Student: How does an antibody grip a site where exposed methionines, leucines and aromatic rings lie among charged side chains? It has to cover the oily surface while suiting the charges around it. The target is a bacterial transcriptional regulator, and the binder is an Fv.

Target: MGDFEVTRRTTIAADPARIHGFIDNFRQWRLWSPWEDADPQLARTYTGPESGLGARYTWRGNRKAGAGAMEIKADAEREIGIELVFEKPFKATNFVTFTLTPTAGGTEVTWRMTGTHSGLMGMLGKVFPIDNLIGKDFDKGLARLKTIAESA

Starting Fv: VH: EVQLLESGPELVRLGASVKVSCKASGYTDDYYLMYWVKQSHGKSLEWIGYILPYNGKTSYNQKFKGKATLTVDKSSSTAFMHLNSLTSEDSAVYYCARLIPPTFFKELIIYWGQGTSVTVSS VL: DIVMTQAAPSVPVTPGESVSISCRSSKSVLNENEINLLYWFLQRPGQSPQLLIYRADVRASGVPDRFSGSGSGTAFTLRISKVEAEDVGVYYCMQTLEKPWTFGGGTKLDVK

Modelled complex:
């Protein structure tokens, strides 16, 4: 069981299939992910299928950014499951799910992550509201995803 | 970038109180803690406690419970440390520090104030 | 309370040489995820402390590569390769595994 859970939602005026395409292809994450702002010099490697089940993204930074990987472990019409593994400076496994729920005005996108905050912040994880710290990044990413999904 | 500016030196009488301020300028994250450190002349650093501005929650080193009270004014981005019932043992330099916790792609950052000298005279 | 001990109060060094500074804790500072909650600070003369290392071995932003941290559990080392004149000051270790957060007694780097 993970030590924390973070969930954020937004409604996007676009079909689930269009939104799904921005999530199931890690190359597309550069357009919306909040984490793409943090280190523009990250080395990125994409392996496996271009999109969907088994698509894999590995990042490797300098001494400050560390290293890790994401892999799509489940890919359904309305749900995408991602395993997020940190390798350096510490090892941690986190699980990410995007759920796409049709609505009258478009699609409700739910971004959920579970994991351990001890490996992320050590003792500070017991002091800080991990949900809010990570959730702000999720809100930012979902807002960007909304913008790009609604633009075309 | 954040700069922390502490209030100026304090000369105070035995038994009096003092309030040290620590004002932040520049970018401010929503989630950080402020902590305070005492450094007596020629001695090491002692952690006094911290305060979490987002909810006002505090945690104190037991040694300073009853001696120090930590507060924040979010509207002015200023943290305060109140020391009561001053003795000569309270004479020291007091630092404020702002700790911004790491996340997946964010490093840990600590900013320090320049220090406030408190001198307790008889 | 976890006691942090820096056995050497001072370490002499010649510019260009390497030096190691030791820190021991009375109790392991390794958390349940095998992360050492151990920090190194430098306080230069007349200045506030500055963070050098966190998690025992991660350099903080802007810290030169000549600084490195190592160790785990109860024994930790800060290494400075090719010491420069600007490295003069007092080096402190600190733990945040348990409250109160505690500092070592400091080790002065005495550049000759």
């Amino acid at each position: 069981m993970g030590d924390f859970e973070v969930t954020r939602r937004t409604t996007i005026a676009a079909d689930p299939a269009r939104i799904h395409g921005f999530i199931d292809n890690f190359r597309q994450w550069r357009l919306w992910s909040p984490w793409e702002d943090a280190d523009p010099q990250l080395a990125r490697t994409y392996t496996g299928p271009e999109s969907g089940l088994g698509a894999r993204y590995t990042w490797r930074g300098n001494r400050k950014a560390g290293a890790g990987a994401m892999e799509i472990k489940a890919d359904a019409e309305r749900e995408i499951g991602i395993e997020l593994v940190f390798e350096k400076p510490f090892k941690a496994t986190n699980f990410v799910t995007f759920t796409l729920t049709p609505t009258a005005g478009g699609t409700e996108v739910t971004w959920r992550m579970t994991g351990t905050h001890s490996g992320l912040m050590g003792m500070l994880g017991k002091v800080f509201p991990i949900d809010n710290l990570i959730g702000k990044d999720f809100d930012k990413g979902l807002a960007r995803l909304k913008t790009i999904a609604e633009s075309a | 970038e954040v700069q922390l500016l502490e209030s100026g030196p304090e000369l105070v009488r035995l038994g009096a109180s003092v309030k040290v301020s620590c004002k932040a300028s520049g970018y401010t994250d929503d989630y950080y803690l402020m902590y305070w450190v005492k450094q007596s002349h020629g001695k090491s650093l002692e952690w006094i406690g911290y305060i979490l501005p987002y909810n006002g929650k505090t945690s104190y080193n037991q040694k300073f419970k009853g001696k120090a009270t930590l507060t924040v004014d979010k509207s002015s981005s200023t943290a305060f440390m109140h020391l009561n019932s001053l003795t000569s043992e309270d004479s020291a330099v007091y630092y404020c520090a702002r700790l911004i916790p790491p996340t997946f792609f964010k490093e840990l950052i600590i900013y320090w104030g320049q220090g406030t000298s408190v001198t307790v005279s008889s | 309370d976890i006691v942090m001990t820096q056995a050497a109060p001072s370490v002499p060094v010649t510019p260009g040489e390497s030096v190691s500074i030791s820190c021991r804790s009375s109790k392991s500072v390794l958390n349940e995820n095998e992360i050492n909650l151990l920090y190194w600070f430098l306080q230069r003369p007349g200045q506030s402390p500055q963070l050098l290392i966190y998690r025992a071995d991660v350099r903080a932003s802007g810290v030169p590569d000549r600084f490195s941290g190592s160790g785990s559990g109860t024994a930790f080392t800060l290494r400075i390769s090719k010491v420069e004149a600007e490295d003069v000051g007092v080096y402190y270790c600190m733990q945040t595994l348990e409250k109160p957060w505690t500092f070592g007694g400091g080790t002065k780097l005495d550049v000759k």

Tutor: Every structure and binding outcome here is a prediction, with no affinity measurement behind it. HC and LC mark the binder's heavy and light chains, each numbered sequentially. At the start, HC F104 and F105 in CDR-H3 meet hydrophobic target side chains, while HC D30 and K106 form salt bridges with target K136 and D137. Each variant is built on, and compared with, the best design so far, called the reference.

Student: What does HC P101F do in CDR-H3?

Tutor: Predicted affinity falls sharply. The proline rests against target M121, F128 and L133, but the variant cannot be placed reliably, so its contacts are unknown. Phenylalanine may be too bulky, or the loop may need proline's backbone constraint.

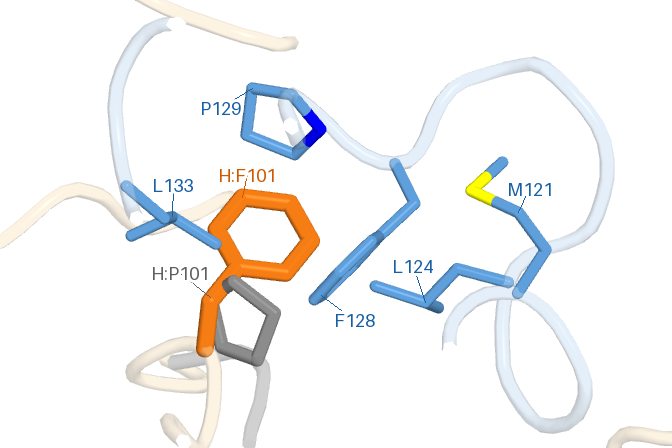
HC P101F near target M121, F128 and L133, with the old side chain gray, the new one orange and target residues blue. The close-ups each come from a single predicted structure, whose polar contacts are dashed; the text follows the consensus of the predictions, so the two can differ.

Student: And HC L52I in CDR-H2?

Tutor: It ranks far worse. Leucine lies against target V127 and F128; with isoleucine, no trustworthy binding arrangement emerges. The two are isomers, so branching nearer the backbone may be the difficulty.

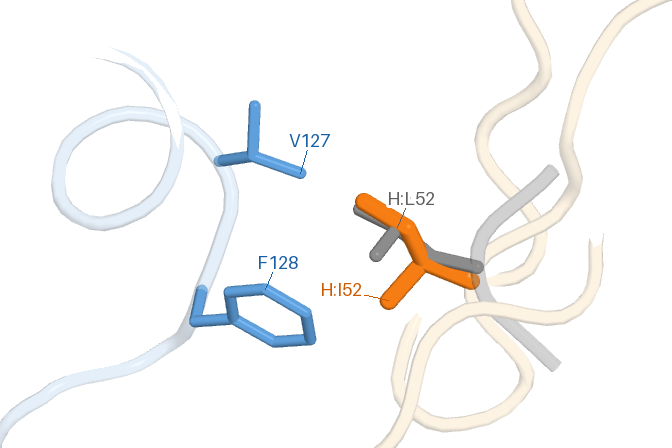
HC L52I beside target V127 and F128.

Student: What about HC Y54V/LC L97I?

Tutor: Computed binding goes down. Valine in CDR-H2 keeps tyrosine's contact with target P129, and isoleucine in CDR-L3 grazes target M123 as leucine does. HC Y31 loses contact with target P129, which may contribute, but neither substitution can be blamed separately.

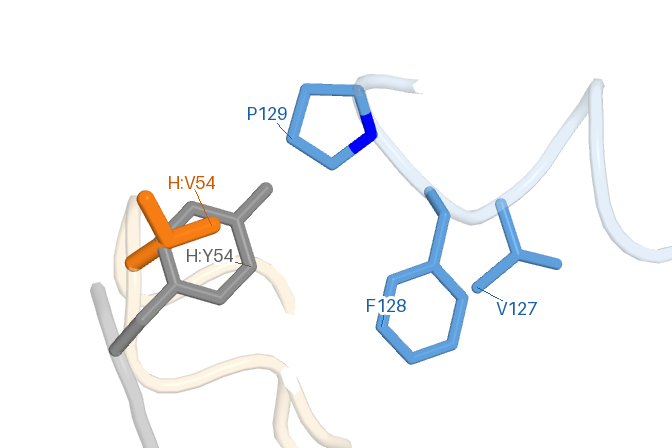
HC Y54V with target V127, F128 and P129.

Student: How does LC R59Q fare in CDR-L2?

Tutor: Predicted affinity rises, and this becomes the reference. The original arginine sits near target R63, putting positive charges together. Neutral glutamine instead touches that residue and hydrogen-bonds to it, plausibly turning repulsion into attraction. HC F105 also gains contact with target A65.

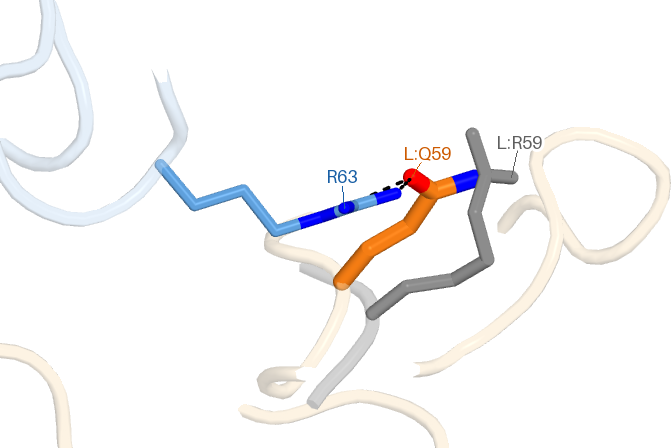
LC R59Q beside target R63.

Student: What happens with LC N33E in CDR-L1?

Tutor: Computed binding is essentially unchanged, so the reference stays. Asparagine only brushes target G119, whereas glutamate lies against target S118 and G119 and hydrogen-bonds to target H117. HC F104 also reaches target F90. The added contacts bring no evident benefit.

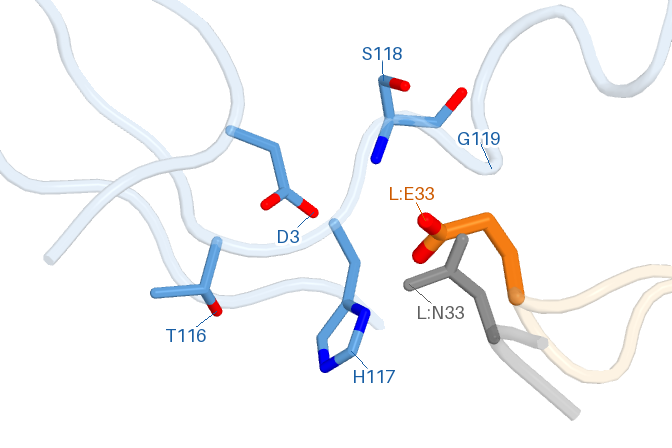
LC N33E near target H117, S118 and G119.

Student: And LC Y54W/A60Y?

Tutor: This variant underperforms badly in silico. Neither framework position LC 54 nor CDR-L2 position LC 60 touches the target consistently, before or after. HC F105 loses target A65. Larger rings might disturb the binder's own packing, but the contacts leave so large a drop unexplained.

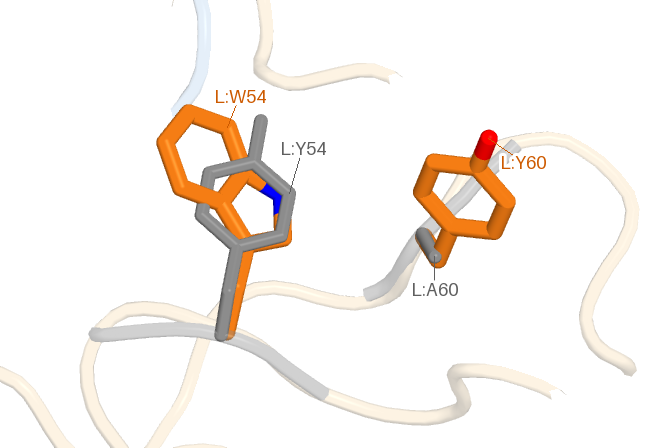
LC Y54W/A60Y, with the old binder laid onto the new pose and no target residue close enough to draw.

Student: What does HC Y31L do in CDR-H1?

Tutor: It ranks about the same and is not kept. Tyrosine spans target F128, P129, N132, L133 and K136, of which leucine retains only N132 and L133. LC R55 also loses target F90. The ring's wider reach appears dispensable.

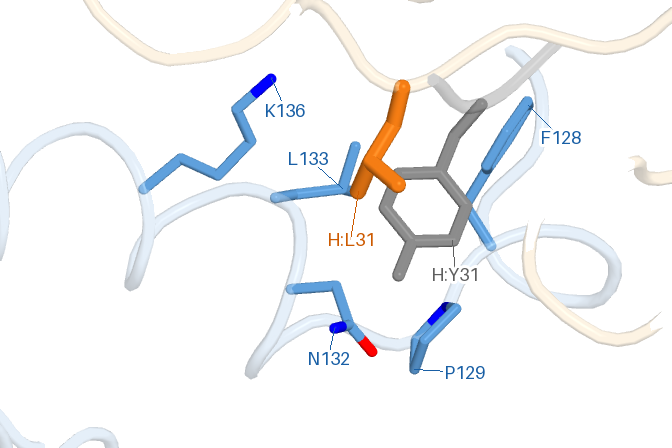
HC Y31L with target F128, P129, N132, L133 and K136.

Student: How about LC I35V/A60Q?

Tutor: The pair is predicted to bind more tightly, and both substitutions enter the reference. In CDR-L1, isoleucine skims target G119, while the smaller valine settles against target G122. Glutamine adds a backbone hydrogen bond with target R63, where alanine has no lasting contact. HC D30 also gains packing against target K136, and LC N33 against target H117. Glycine permits a close approach that may suit valine, but either substitution could carry the gain.

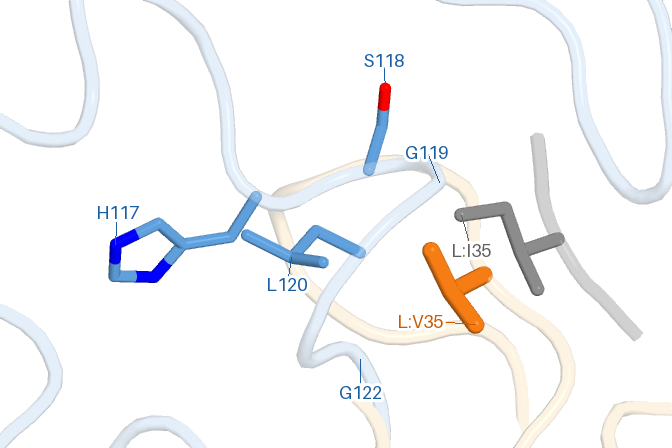
LC I35V near target H117, G119 and G122.

Student: What comes of HC Y32K in CDR-H1?

Tutor: Predicted affinity falls. Both side chains merely graze target F128. LC Y39 gains a hydrogen bond to the backbone of target M123, but HC D30 and LC N33 lose their newly acquired packing. The cost may be indirect, perhaps because tyrosine supports the loop.

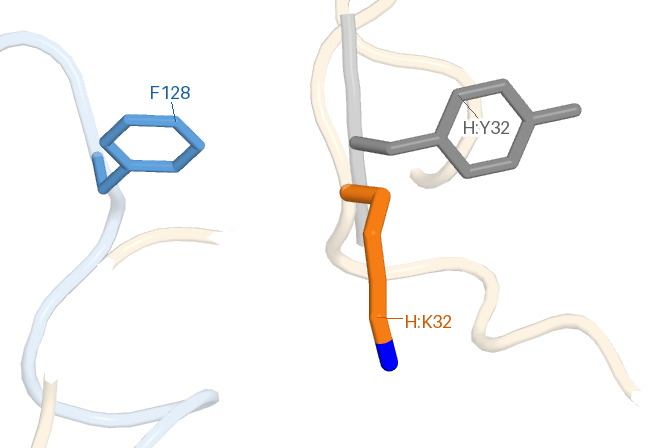
HC Y32K beside target F128.

Student: And HC F105I/LC Y39F?

Tutor: Computed binding goes down steeply. HC F105 nestles among target W35, A38, W59, A65 and F86; isoleucine reaches only target P34 and W35. In CDR-L1, LC 39 loses its hydroxyl and its contact with target M123. The salt bridge from HC D30 to target K136 disappears too, as does LC V58's contact with target P89. That aromatic pocket probably prefers a ring, although the pair does not isolate this.

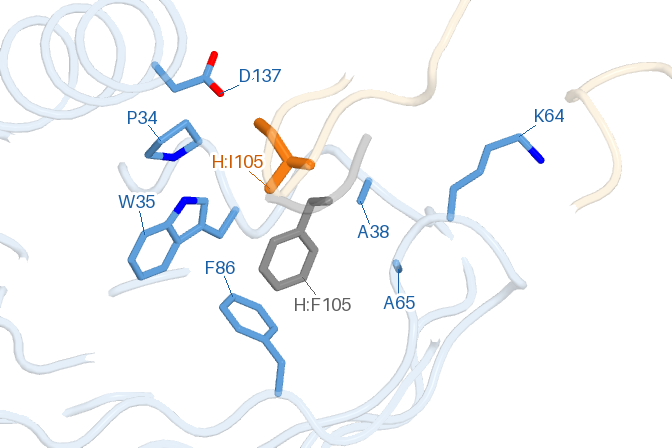
HC F105I among target P34, W35, A38, A65 and F86.

Student: What about LC N33E/V35I?

Tutor: It is predicted to bind more weakly. Glutamate keeps asparagine's contact with target H117 but loses target S118, and LC 35 shifts from target G122 back to G119. LC Y39 also loses target M123. Since LC N33E makes little difference in the earlier background, suspicion falls on the restored isoleucine, though that remains an inference.

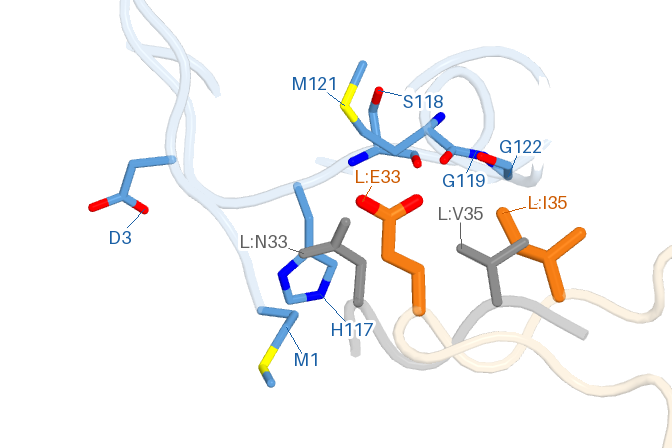
LC N33E/V35I with target H117, S118, G119 and G122.

Student: How does LC L37D fare in CDR-L1?

Tutor: It outperforms the reference in silico and replaces it. Leucine simply touches target M123; aspartate keeps that contact and hydrogen-bonds to the same residue's backbone. LC N31 and L97 also close in on target M123, and HC P102 on target M121. Packing is lost between HC D30 and target K136, LC N33 and target H117, and LC Y39 and target M123. Even a hydrophobic residue has a polar backbone, and a short hydrogen-bond acceptor seems to exploit it here.

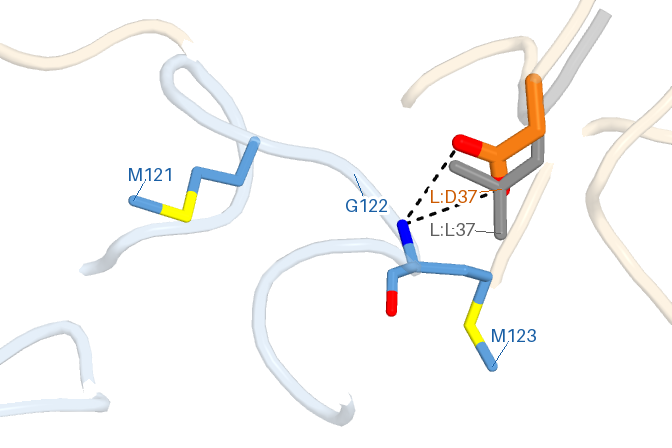
LC L37D beside target M121, G122 and M123.

Student: What does LC N33Y do?

Tutor: The variant ranks worse. Asparagine touches target S118, while tyrosine extends to target G2 and G122 as well. The contacts do not explain the decline, but as with glutamate, a larger side chain here brings no advantage.

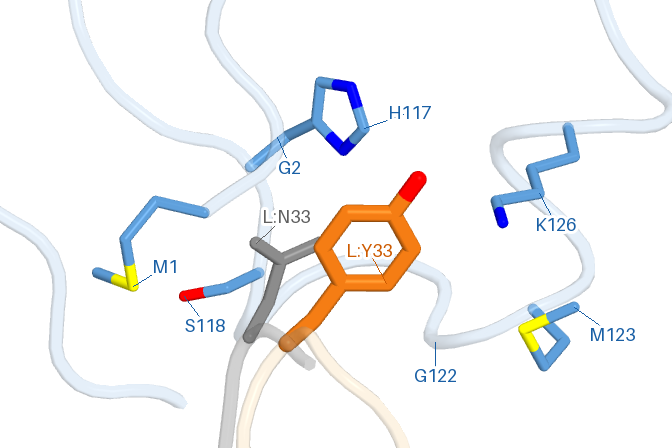
LC N33Y near target G2, S118 and G122.

Student: And HC F104M/LC D37I?

Tutor: Predicted affinity falls a long way. HC F104 sits among target F4, F86, F90, M113, L120 and I134. Methionine gives up target F4, F90 and L120 while reaching W35 and L84. Isoleucine loses aspartate's hydrogen bond and only skims target G122 and M123, and HC P102, LC N31 and LC V35 lose their contacts along that stretch. Both regions change, so the cost cannot be divided between them.

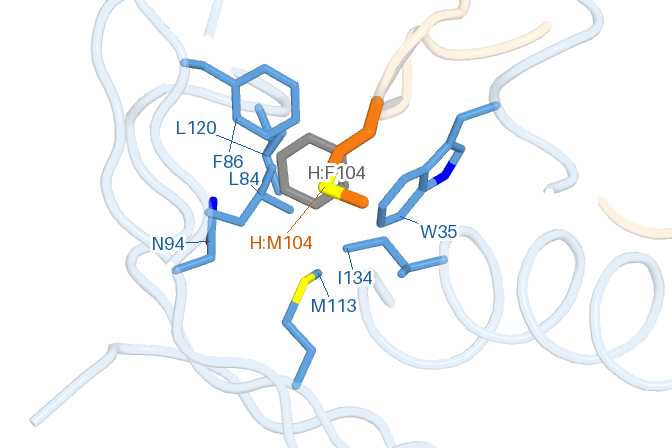
HC F104M among target W35, L84, F86, M113 and I134.

Student: What about HC F104Y alone?

Tutor: Computed binding holds roughly steady, and the reference keeps phenylalanine. Tyrosine preserves the same hydrophobic contacts and adds a hydrogen bond to target N94. That bond may just repay the cost of removing water from the hydroxyl.

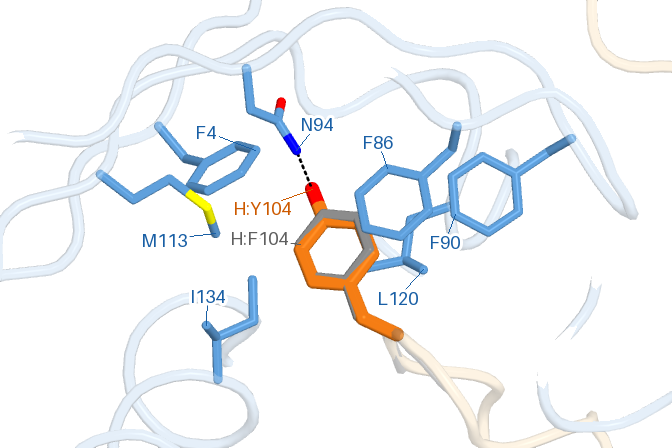
HC F104Y with target F4, F86, F90 and N94.

Student: And HC L52I/F104W?

Tutor: This pair ranks far worse. Isoleucine keeps target V127 but loses F128. Tryptophan retains much of the pocket, losing target F90 and M113 and gaining N94, while HC Y54 gains a hydrogen bond to target N132. HC L52I alone also ranks far worse in the starting background, so tryptophan need not be at fault.

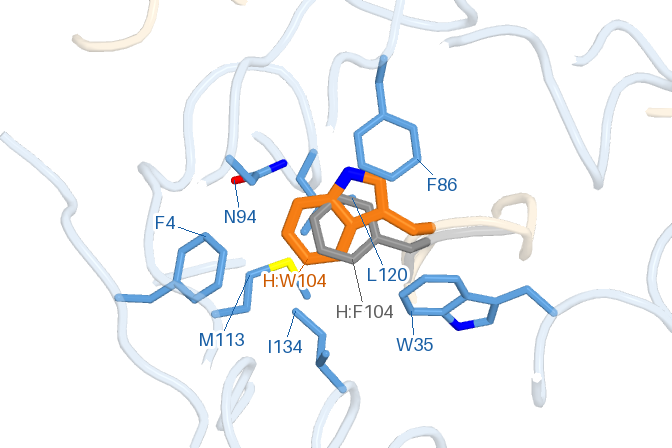
HC F104W among target F4, F86, N94, L120 and I134.

Student: Which design comes out best overall?

Tutor: The one carrying LC I35V/L37D/R59Q/A60Q, with HC unchanged. It ranks far better than the start, and its interface is predicted with confidence.

Final Fv: VH: EVQLLESGPELVRLGASVKVSCKASGYTDDYYLMYWVKQSHGKSLEWIGYILPYNGKTSYNQKFKGKATLTVDKSSSTAFMHLNSLTSEDSAVYYCARLIPPTFFKELIIYWGQGTSVTVSS VL: DIVMTQAAPSVPVTPGESVSISCRSSKSVLNENEVNDLYWFLQRPGQSPQLLIYRADVQQSGVPDRFSGSGSGTAFTLRISKVEAEDVGVYYCMQTLEKPWTFGGGTKLDVK

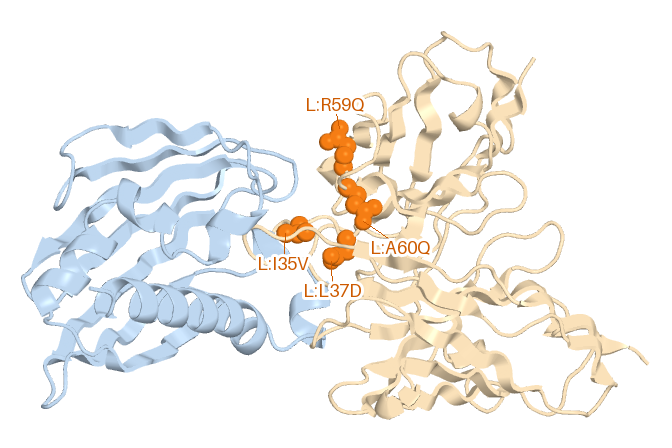
The whole final complex, with the target pale blue, the binder pale orange and side chains that differ from the start as orange spheres.

Student: So what does this target want from a binder?

Tutor: The predictions favor a hydrophobic core with well-placed polar partners around it. In the core, they favor aromatic rings in CDR-H3: phenylalanine or tyrosine at HC 104, and probably phenylalanine at HC 105, against target W35 and W59. Proline at HC 101 and leucine at HC 52 cover target F128, while HC 31 tolerates leucine in place of tyrosine.

Around that core, they favor neutral, polar glutamine at LC 59 beside target R63, aspartate at LC 37 for the backbone of target M123, and valine at LC 35 together with glutamine at LC 60.

They argue against a positive charge facing target R63, a bulky ring at HC 101 or LC 33, isoleucine at HC 52, lysine at HC 32, and larger aromatics together at LC 54 and 60. Extra contacts alone do not reliably raise predicted affinity; shape and chemistry have to suit the spot.